# Designing a minibinder for a bacterial response regulatory domain

The target is a bacterial response regulatory domain-containing protein.

Target sequence: MSDNLQVLLLDDEPIVGRRLKPALAKIGCEVEVFEDPEAALARMAQKEFDVVVTDIRMDQIDGMQVLEFVRDRWPRSKVIMITGYAMMSLAREAMEKGAFDFIAKPFKPDDLRRVIAKAAKALGSSLDFEAVEMEKANG

Starting binder sequence: MSEDLKQQVKNLRSMDDDEDKAFWTIILIGENEKLLGETKDEKEIEDYKEVIKILKEILEELNQ

Here is the predicted structure of the unmutated complex.
Amino acid sequence: MSDNLQVLLLDDEPIVGRRLKPALAKIGCEVEVFEDPEAALARMAQKEFDVVVTDIRMDQIDGMQVLEFVRDRWPRSKVIMITGYAMMSLAREAMEKGAFDFIAKPFKPDDLRRVIAKAAKALGSSLDFEAVEMEKANG
Amino acid sequence: MSEDLKQQVKNLRSMDDDEDKAFWTIILIGENEKLLGETKDEKEIEDYKEVIKILKEILEELNQ
């Protein structure tokens, strides 16, 4: 079993994936980045990811549809929803449909790391984000 | 401006790292410009134009 948390990142803005992939890699995630939700769904049909991070608002296929697919196909995967706005109705709907967590843009790297750490703990991962947080806080 | 857009600007201005702030400012300009192009509601048009102006001012400040 891989020691690295397997993460799919779906956002239709290319610079989001380019920014976030290396940030997540630094904390031990193996990240596959997608800008096209159809391509992401095709990939997830072939491979289980530990964590799926998806923008909630996308054109043809939105993040709620991605959530529903993952919950049906891979019930152990933790889905984290991201949006440019924090909308309580969308956040509530996503959580009721089984999203693990919800993050509003803009967010700090620590905010994303904390949500990923929560997902890893829920999955029983050996990844130790607490040691990383303590080292950064002490530095 | 709507409360959601005001909160977006507040959250952005509260960021400590100028590189992160510049990154998110660029993303948010693009997202609000897309929303501006999709709406016909005059109030929403006014709000998106206002927030885009503020975001561009923030980006200009970061580039100085």

All structures and binding effects described here are computed predictions, not laboratory measurements.

## Helix 1, the loop and the ends of helix 2

Do the binder substitutions M15→F and D18→L leave binding intact? Yes, and they are predicted to improve it. In the binder's loop, M15 rests against target P106 and K108, and the broader phenylalanine ring also reaches F107. Position 18, in helix 2, makes no lasting contact before or after. Binder D4, Q7 and N11 gain contacts with target Y85, while binder L35 loses its own. The ring is a plausible contributor, though neither substitution is tested alone. Both enter the running best.

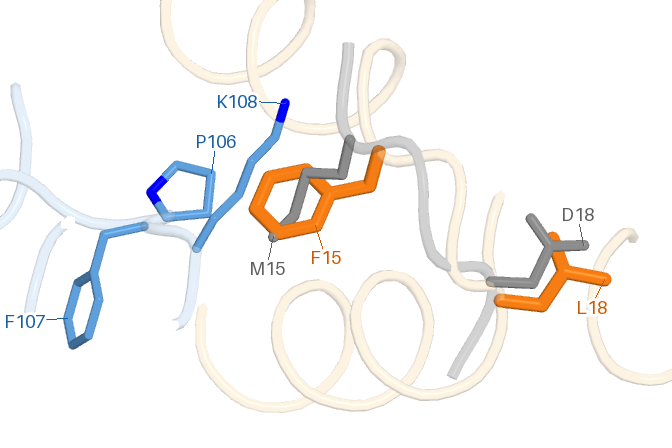
M15→F and D18→L are shown with target P106, F107 and K108, with old side chains in gray, new ones in orange and target residues in blue. In every panel, a dashed line is a polar contact in that particular model; the text follows the consensus of the predictions, so the two can differ.

Give me a call on Q8→M with F15→M: keep, cut, or indifferent? Indifferent; predicted binding is about level. In helix 1, M8 lies against target Y85 as Q8 does. M15 retains target P106 but gives up F107 and K108, so the ring appears dispensable in this pairing. The running best stays as it is.

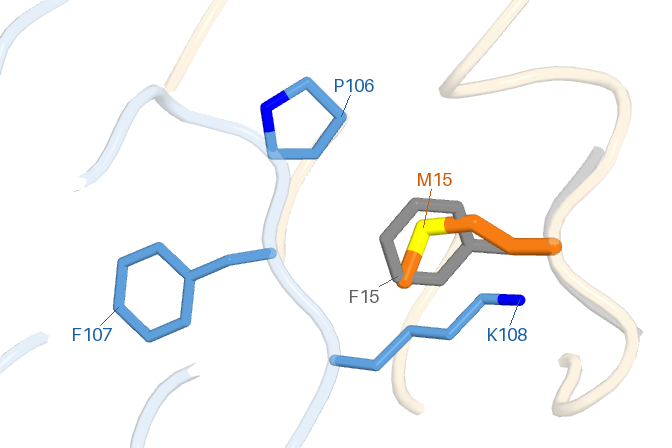
F15→M is shown with target P106, F107 and K108.

Up, down, or flat: binding after Q8→R and D20→R? Sharply down, in the prediction. Binder Q8 ordinarily touches target Y85, and D20 in helix 2 forms a salt bridge with target R19. The mutant has no reliable placement to inspect. An arginine facing R19 could turn attraction into repulsion, but Q8→R may share the blame.

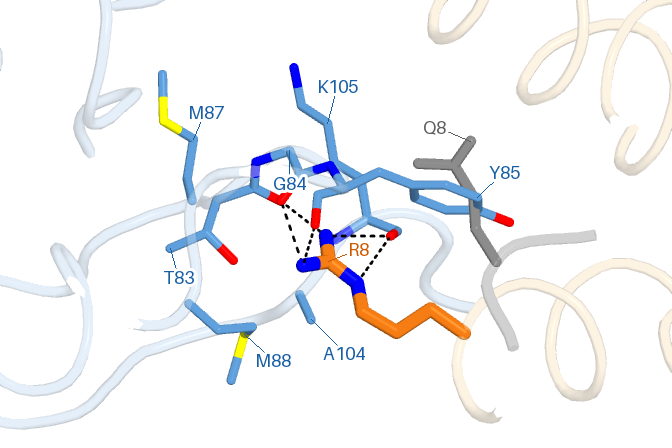
Q8→R is shown with target residues including G84, Y85 and K105.

Do K34→Y and E38→W confer improved recognition of the target? No, predicted recognition worsens. On helix 2, binder K34 forms salt bridges with target D12 and D59, and E38 with target R57. Y34 instead leans on R57, which W38 only grazes. This charged patch seems to prefer complementary charges to aromatic bulk.

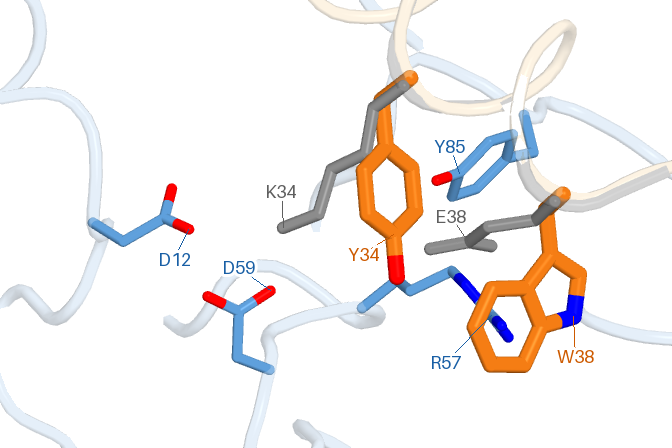
K34→Y and E38→W are shown with target D12, R57, D59 and Y85.

Would you expect D4→E with Q8→H to help this binder engage the target? No, the pair should hinder engagement. Both helix 1 positions keep their contact with target Y85. E4 also reaches target M88, and H8 hydrogen-bonds to the backbone of target Y85 and K105. However, binder Q7 loses Y85, and N11 loses Y85 and P106. Those losses may outweigh the gains.

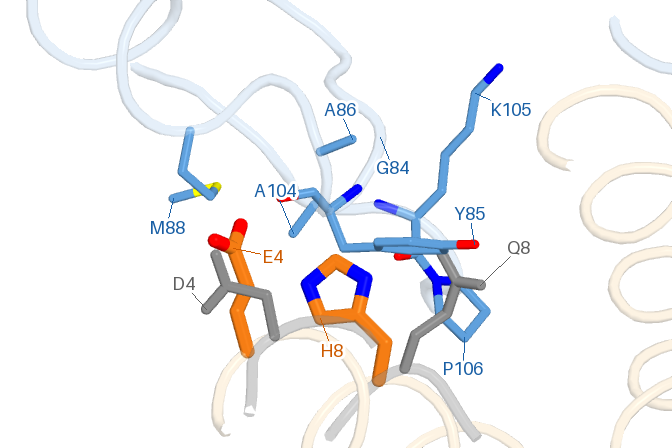
Q8→H and D4→E are shown with target residues including Y85, M88, K105 and P106.

Does binding survive D4→W and Q8→W intact? No, it is predicted to suffer. From their places beside target Y85, W4 extends to M88, while W8 spreads onto K105 and P106 and hydrogen-bonds to the K105 backbone. Binder Q7 and N11 again lose their contacts, suggesting that larger side chains here unsettle the rest of helix 1.

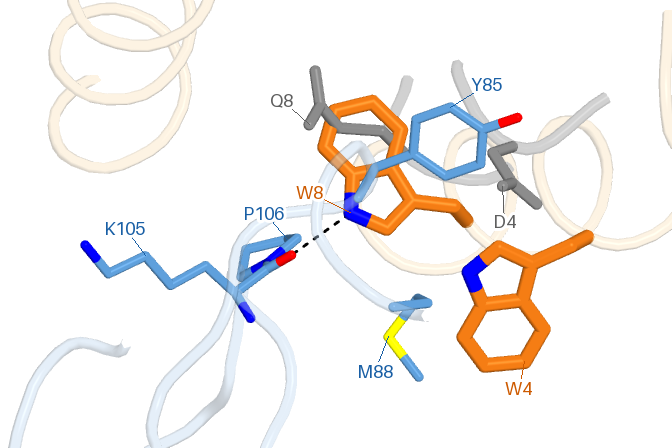
Q8→W and D4→W are shown with target Y85, M88, K105 and P106.

## The central face of helix 2

Keep, cut, or indifferent: F23→Y with E31→V? Cut; computed binding falls steeply. Binder F23 covers target I15, V16 and R19, while E31 forms a salt bridge with target K105 despite lying near the acidic D55. The mutant cannot be placed with confidence. Adding a hydroxyl at a greasy patch and removing a charge partner could each be costly.

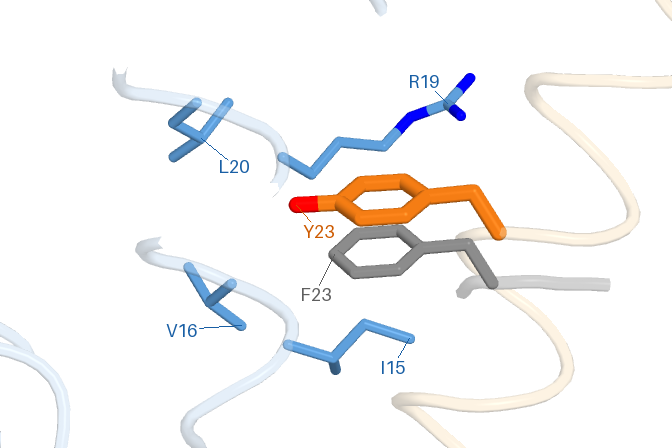
F23→Y is shown with target I15, V16, R19 and L20.

Is binding up, down, or flat after W24→Y and Y48→M? The prediction is far down, with no dependable binding arrangement. Binder W24 lies along target K105, P106 and F107 and hydrogen-bonds to the F107 backbone. Y48, in helix 3, only brushes target A86. Losing the tryptophan is the likelier cause, since tyrosine has a different shape and holds its hydrogen-bond donor elsewhere.

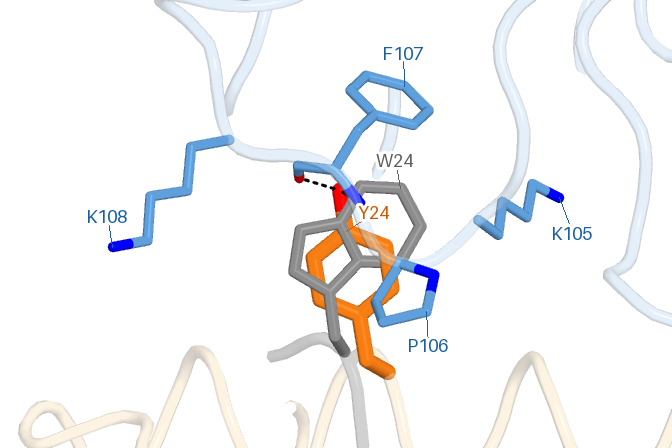
W24→Y is shown with target K105, P106, F107 and K108.

Does W24→I alone confer better recognition? No, predicted recognition is much worse, and again no convincing complex emerges. Isoleucine is hydrophobic but has neither a broad ring to cover target K105 to F107 nor a side-chain NH to offer the backbone. This single substitution shows that position 24 matters in its own right.

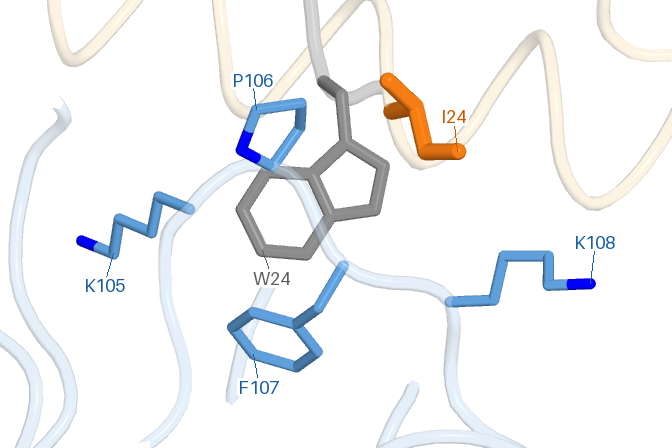
W24→I is shown with target K105, P106, F107 and K108.

Would you expect W24→V to help engagement? No, it should hinder it. Valine retains only target P106, and the backbone hydrogen bond disappears. The binder shifts: its F23 reaches target L20 and F107, while its D4, Q7 and N11 lose their contacts with target Y85. The tryptophan therefore seems to fix the binder's position. The contacts do not explain why valine costs less than isoleucine.

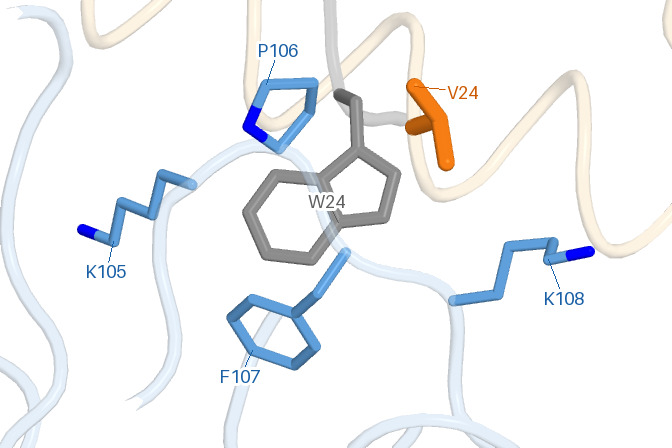
W24→V is shown with target K105, P106, F107 and K108.

Do Q8→V and F23→L leave binding intact? No, they impair it in the model. V8 still touches target Y85, but binder Q7 and N11 lose their hold on that ring. L23 keeps target I15 and R19 and, being smaller than phenylalanine, misses V16. Either change could explain the decline.

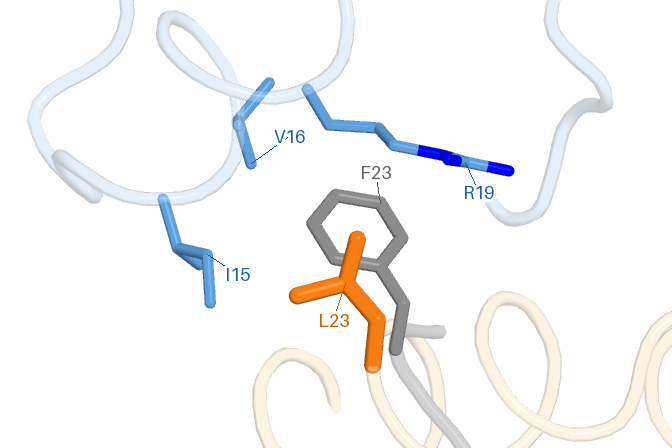
F23→L is shown with target I15, V16 and R19.

## Charged positions and their neighbors

What is your call on S14→D with E31→R: keep, cut, or indifferent? Cut; predicted binding is far worse, and the binder finds no trustworthy position. Binder S14, in helix 1, makes only glancing contact with target K108, whereas E31 pairs with target K105. Placing a positive charge beside that lysine is the more obvious problem, though the substitutions are not separated.

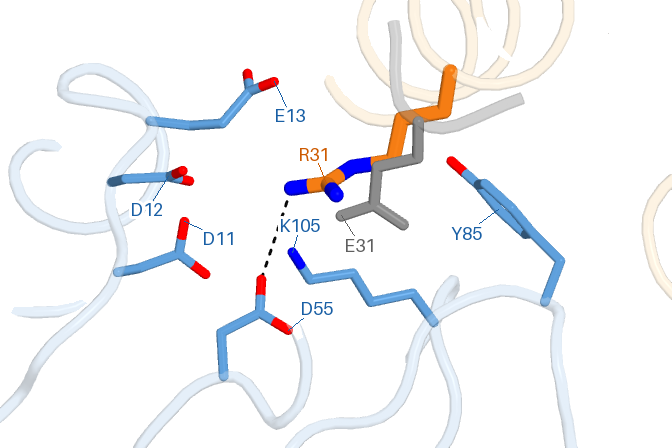
E31→R is shown with target residues including D12, D55 and K105.

Up, down, or flat after F15→M and D20→G? Down, by prediction. M15 again retains only target P106, and G20 scarcely reaches target R19, so the salt bridge is gone. Because F15→M is tolerated alongside Q8→M, suspicion falls on the glycine, which removes a charge and can also loosen a helix.

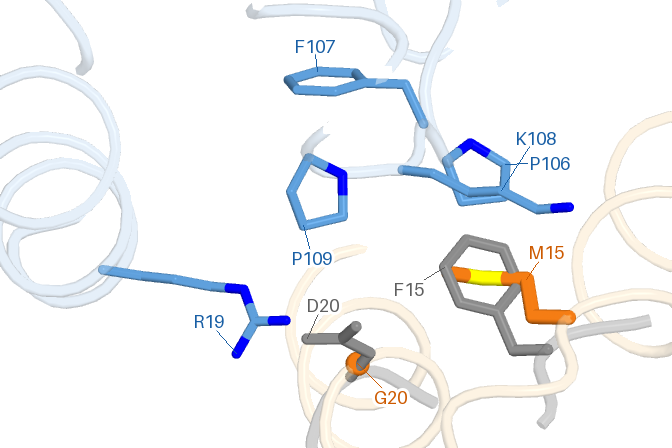
F15→M and D20→G are shown with target R19 and P106 through P109.

Do F23→Y and K34→V improve recognition? No, modelled recognition worsens. Y23 holds target I15 but loses V16 and R19, and binder I27 comes away from target I15 and V16. V34 gives up the salt bridges to target D12 and D59 and merely skims R57. Both hydrophobic packing and charge pairing suffer, so the cost cannot be assigned to one substitution.

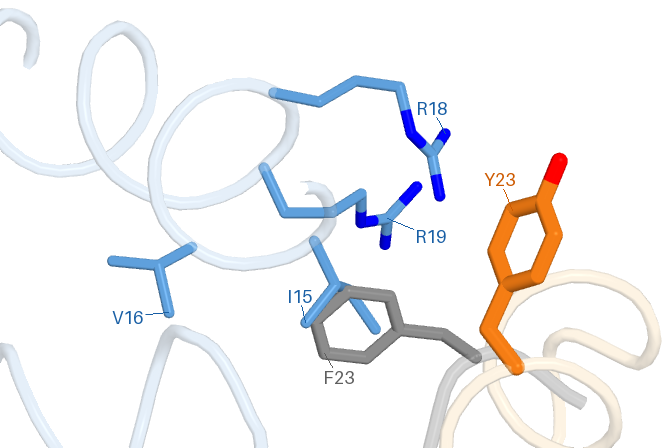
F23→Y is shown with target I15, V16, R18 and R19.

Would you expect E31→D to help the binder engage? Yes, it should help. The shorter acid keeps the salt bridge to target K105. In this model it no longer packs against that lysine or lies close to target D55, and binder L28 gains contact with K105. Keeping the attraction with less crowding or repulsion may explain the benefit. D31 joins the running best.

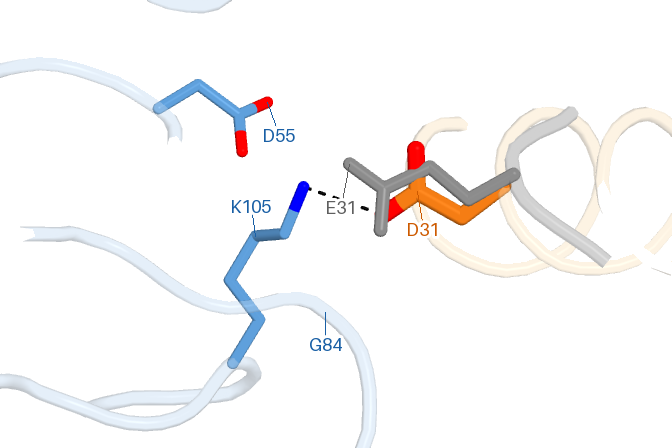
E31→D is shown with target D55, G84 and K105.

Is binding left intact by F23→Y and L35→F? No, the predicted loss is large. Y23 touches target I15, V16 and R19 just as F23 does, and F35 replaces L35 against target R57. The only contact lost is between binder L28 and target K105, which hardly explains so steep a fall. Every mutant carrying Y23 has fared poorly, though always with a second substitution.

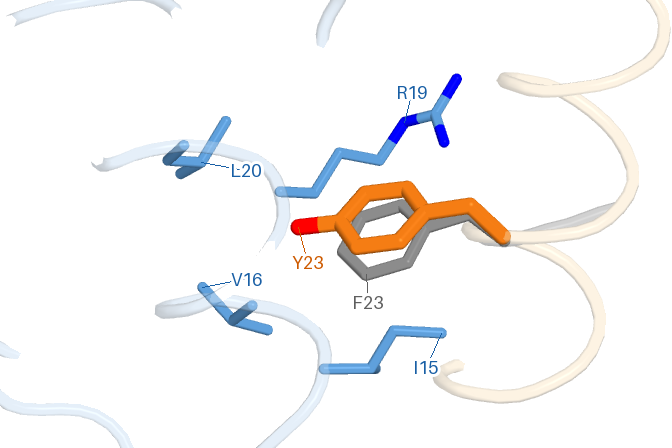
F23→Y is shown with target I15, V16, R19 and L20.

## Around target P106

Keep, cut, or indifferent: N11→V with N32→Y? Keep; predicted binding improves. V11 stays against target P106, offering the proline ring a nonpolar neighbor. Binder N32 has no stable contact, and Y32 lightly touches target A86. Binder L12 gains P106 and Q8 hydrogen-bonds to the target K105 backbone, although L28 loosens from both. Helix 1 may be better seated. Both substitutions enter the running best, sharing the credit.

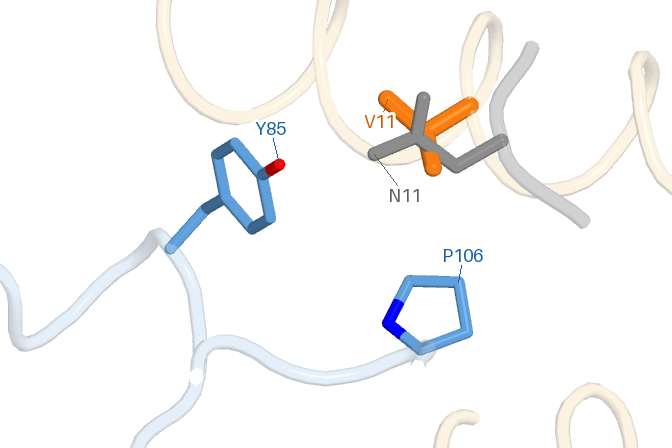
N11→V is shown with target Y85 and P106.

Up, down, or flat: binding after I26→V and L28→I? Up, as computed. Position 26 in helix 2 only grazes target I15 with either residue. L28 has slight contact with target K105 and P106, whereas I28 sits firmly against both. Its different branching may fit better, though I26→V could also contribute. Both are carried forward.

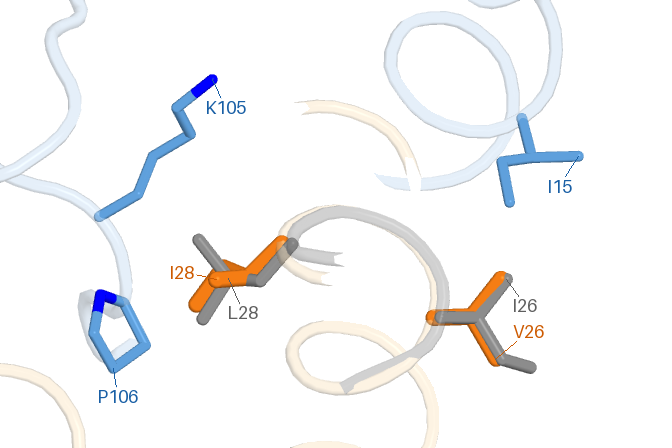
L28→I and I26→V are shown with target I15, K105 and P106.

## The whole interface

This mutant is the best design overall. It carries N11→V, M15→F, D18→L, I26→V, L28→I, E31→D and N32→Y, and is predicted to bind far better than the start, with a confidently modelled interface.

Final binder sequence: MSEDLKQQVKVLRSFDDLEDKAFWTVIIIGDYEKLLGETKDEKEIEDYKEVIKILKEILEELNQ

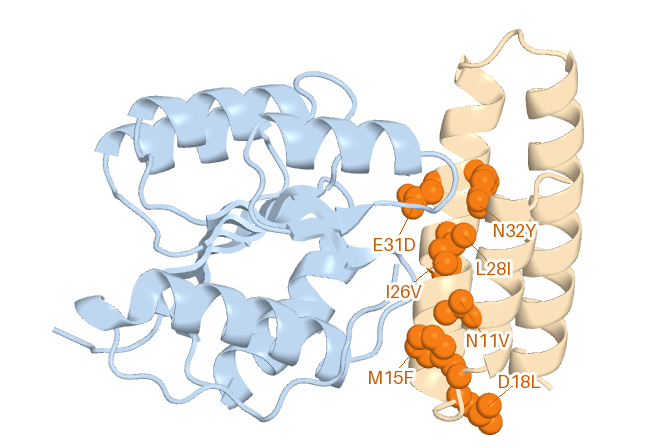
The final complex is shown with the target in pale blue, the binder in pale orange and side chains that differ from the start as orange spheres.

The predictions favor a binder that surrounds the target's K105 to F107 loop with nonpolar side chains. Binder W24 has the clearest support, combining a broad ring with a backbone hydrogen bond. V11, L12, F15 and I28 complete the packing around target P106. On the target's I15 and V16 patch, the favored pair is binder F23 and I27. Near target Y85, the predictions favor the modest polar residues D4, Q7 and Q8, with Y32 against the neighboring A86.

They also favor matched charges: binder D20 with target R19, K34 with D12, E38 with R57, and D31 with K105. Aspartate beats glutamate at 31, although it lies near target D55 again in the final model, so relief of repulsion is an uncertain explanation.

Above all, the predictions argue against replacing W24. With less certainty, since these changes come in pairs, they also argue against tyrosine or leucine at 23, enlarging positions 4 and 8 together, and removing or reversing the paired charges.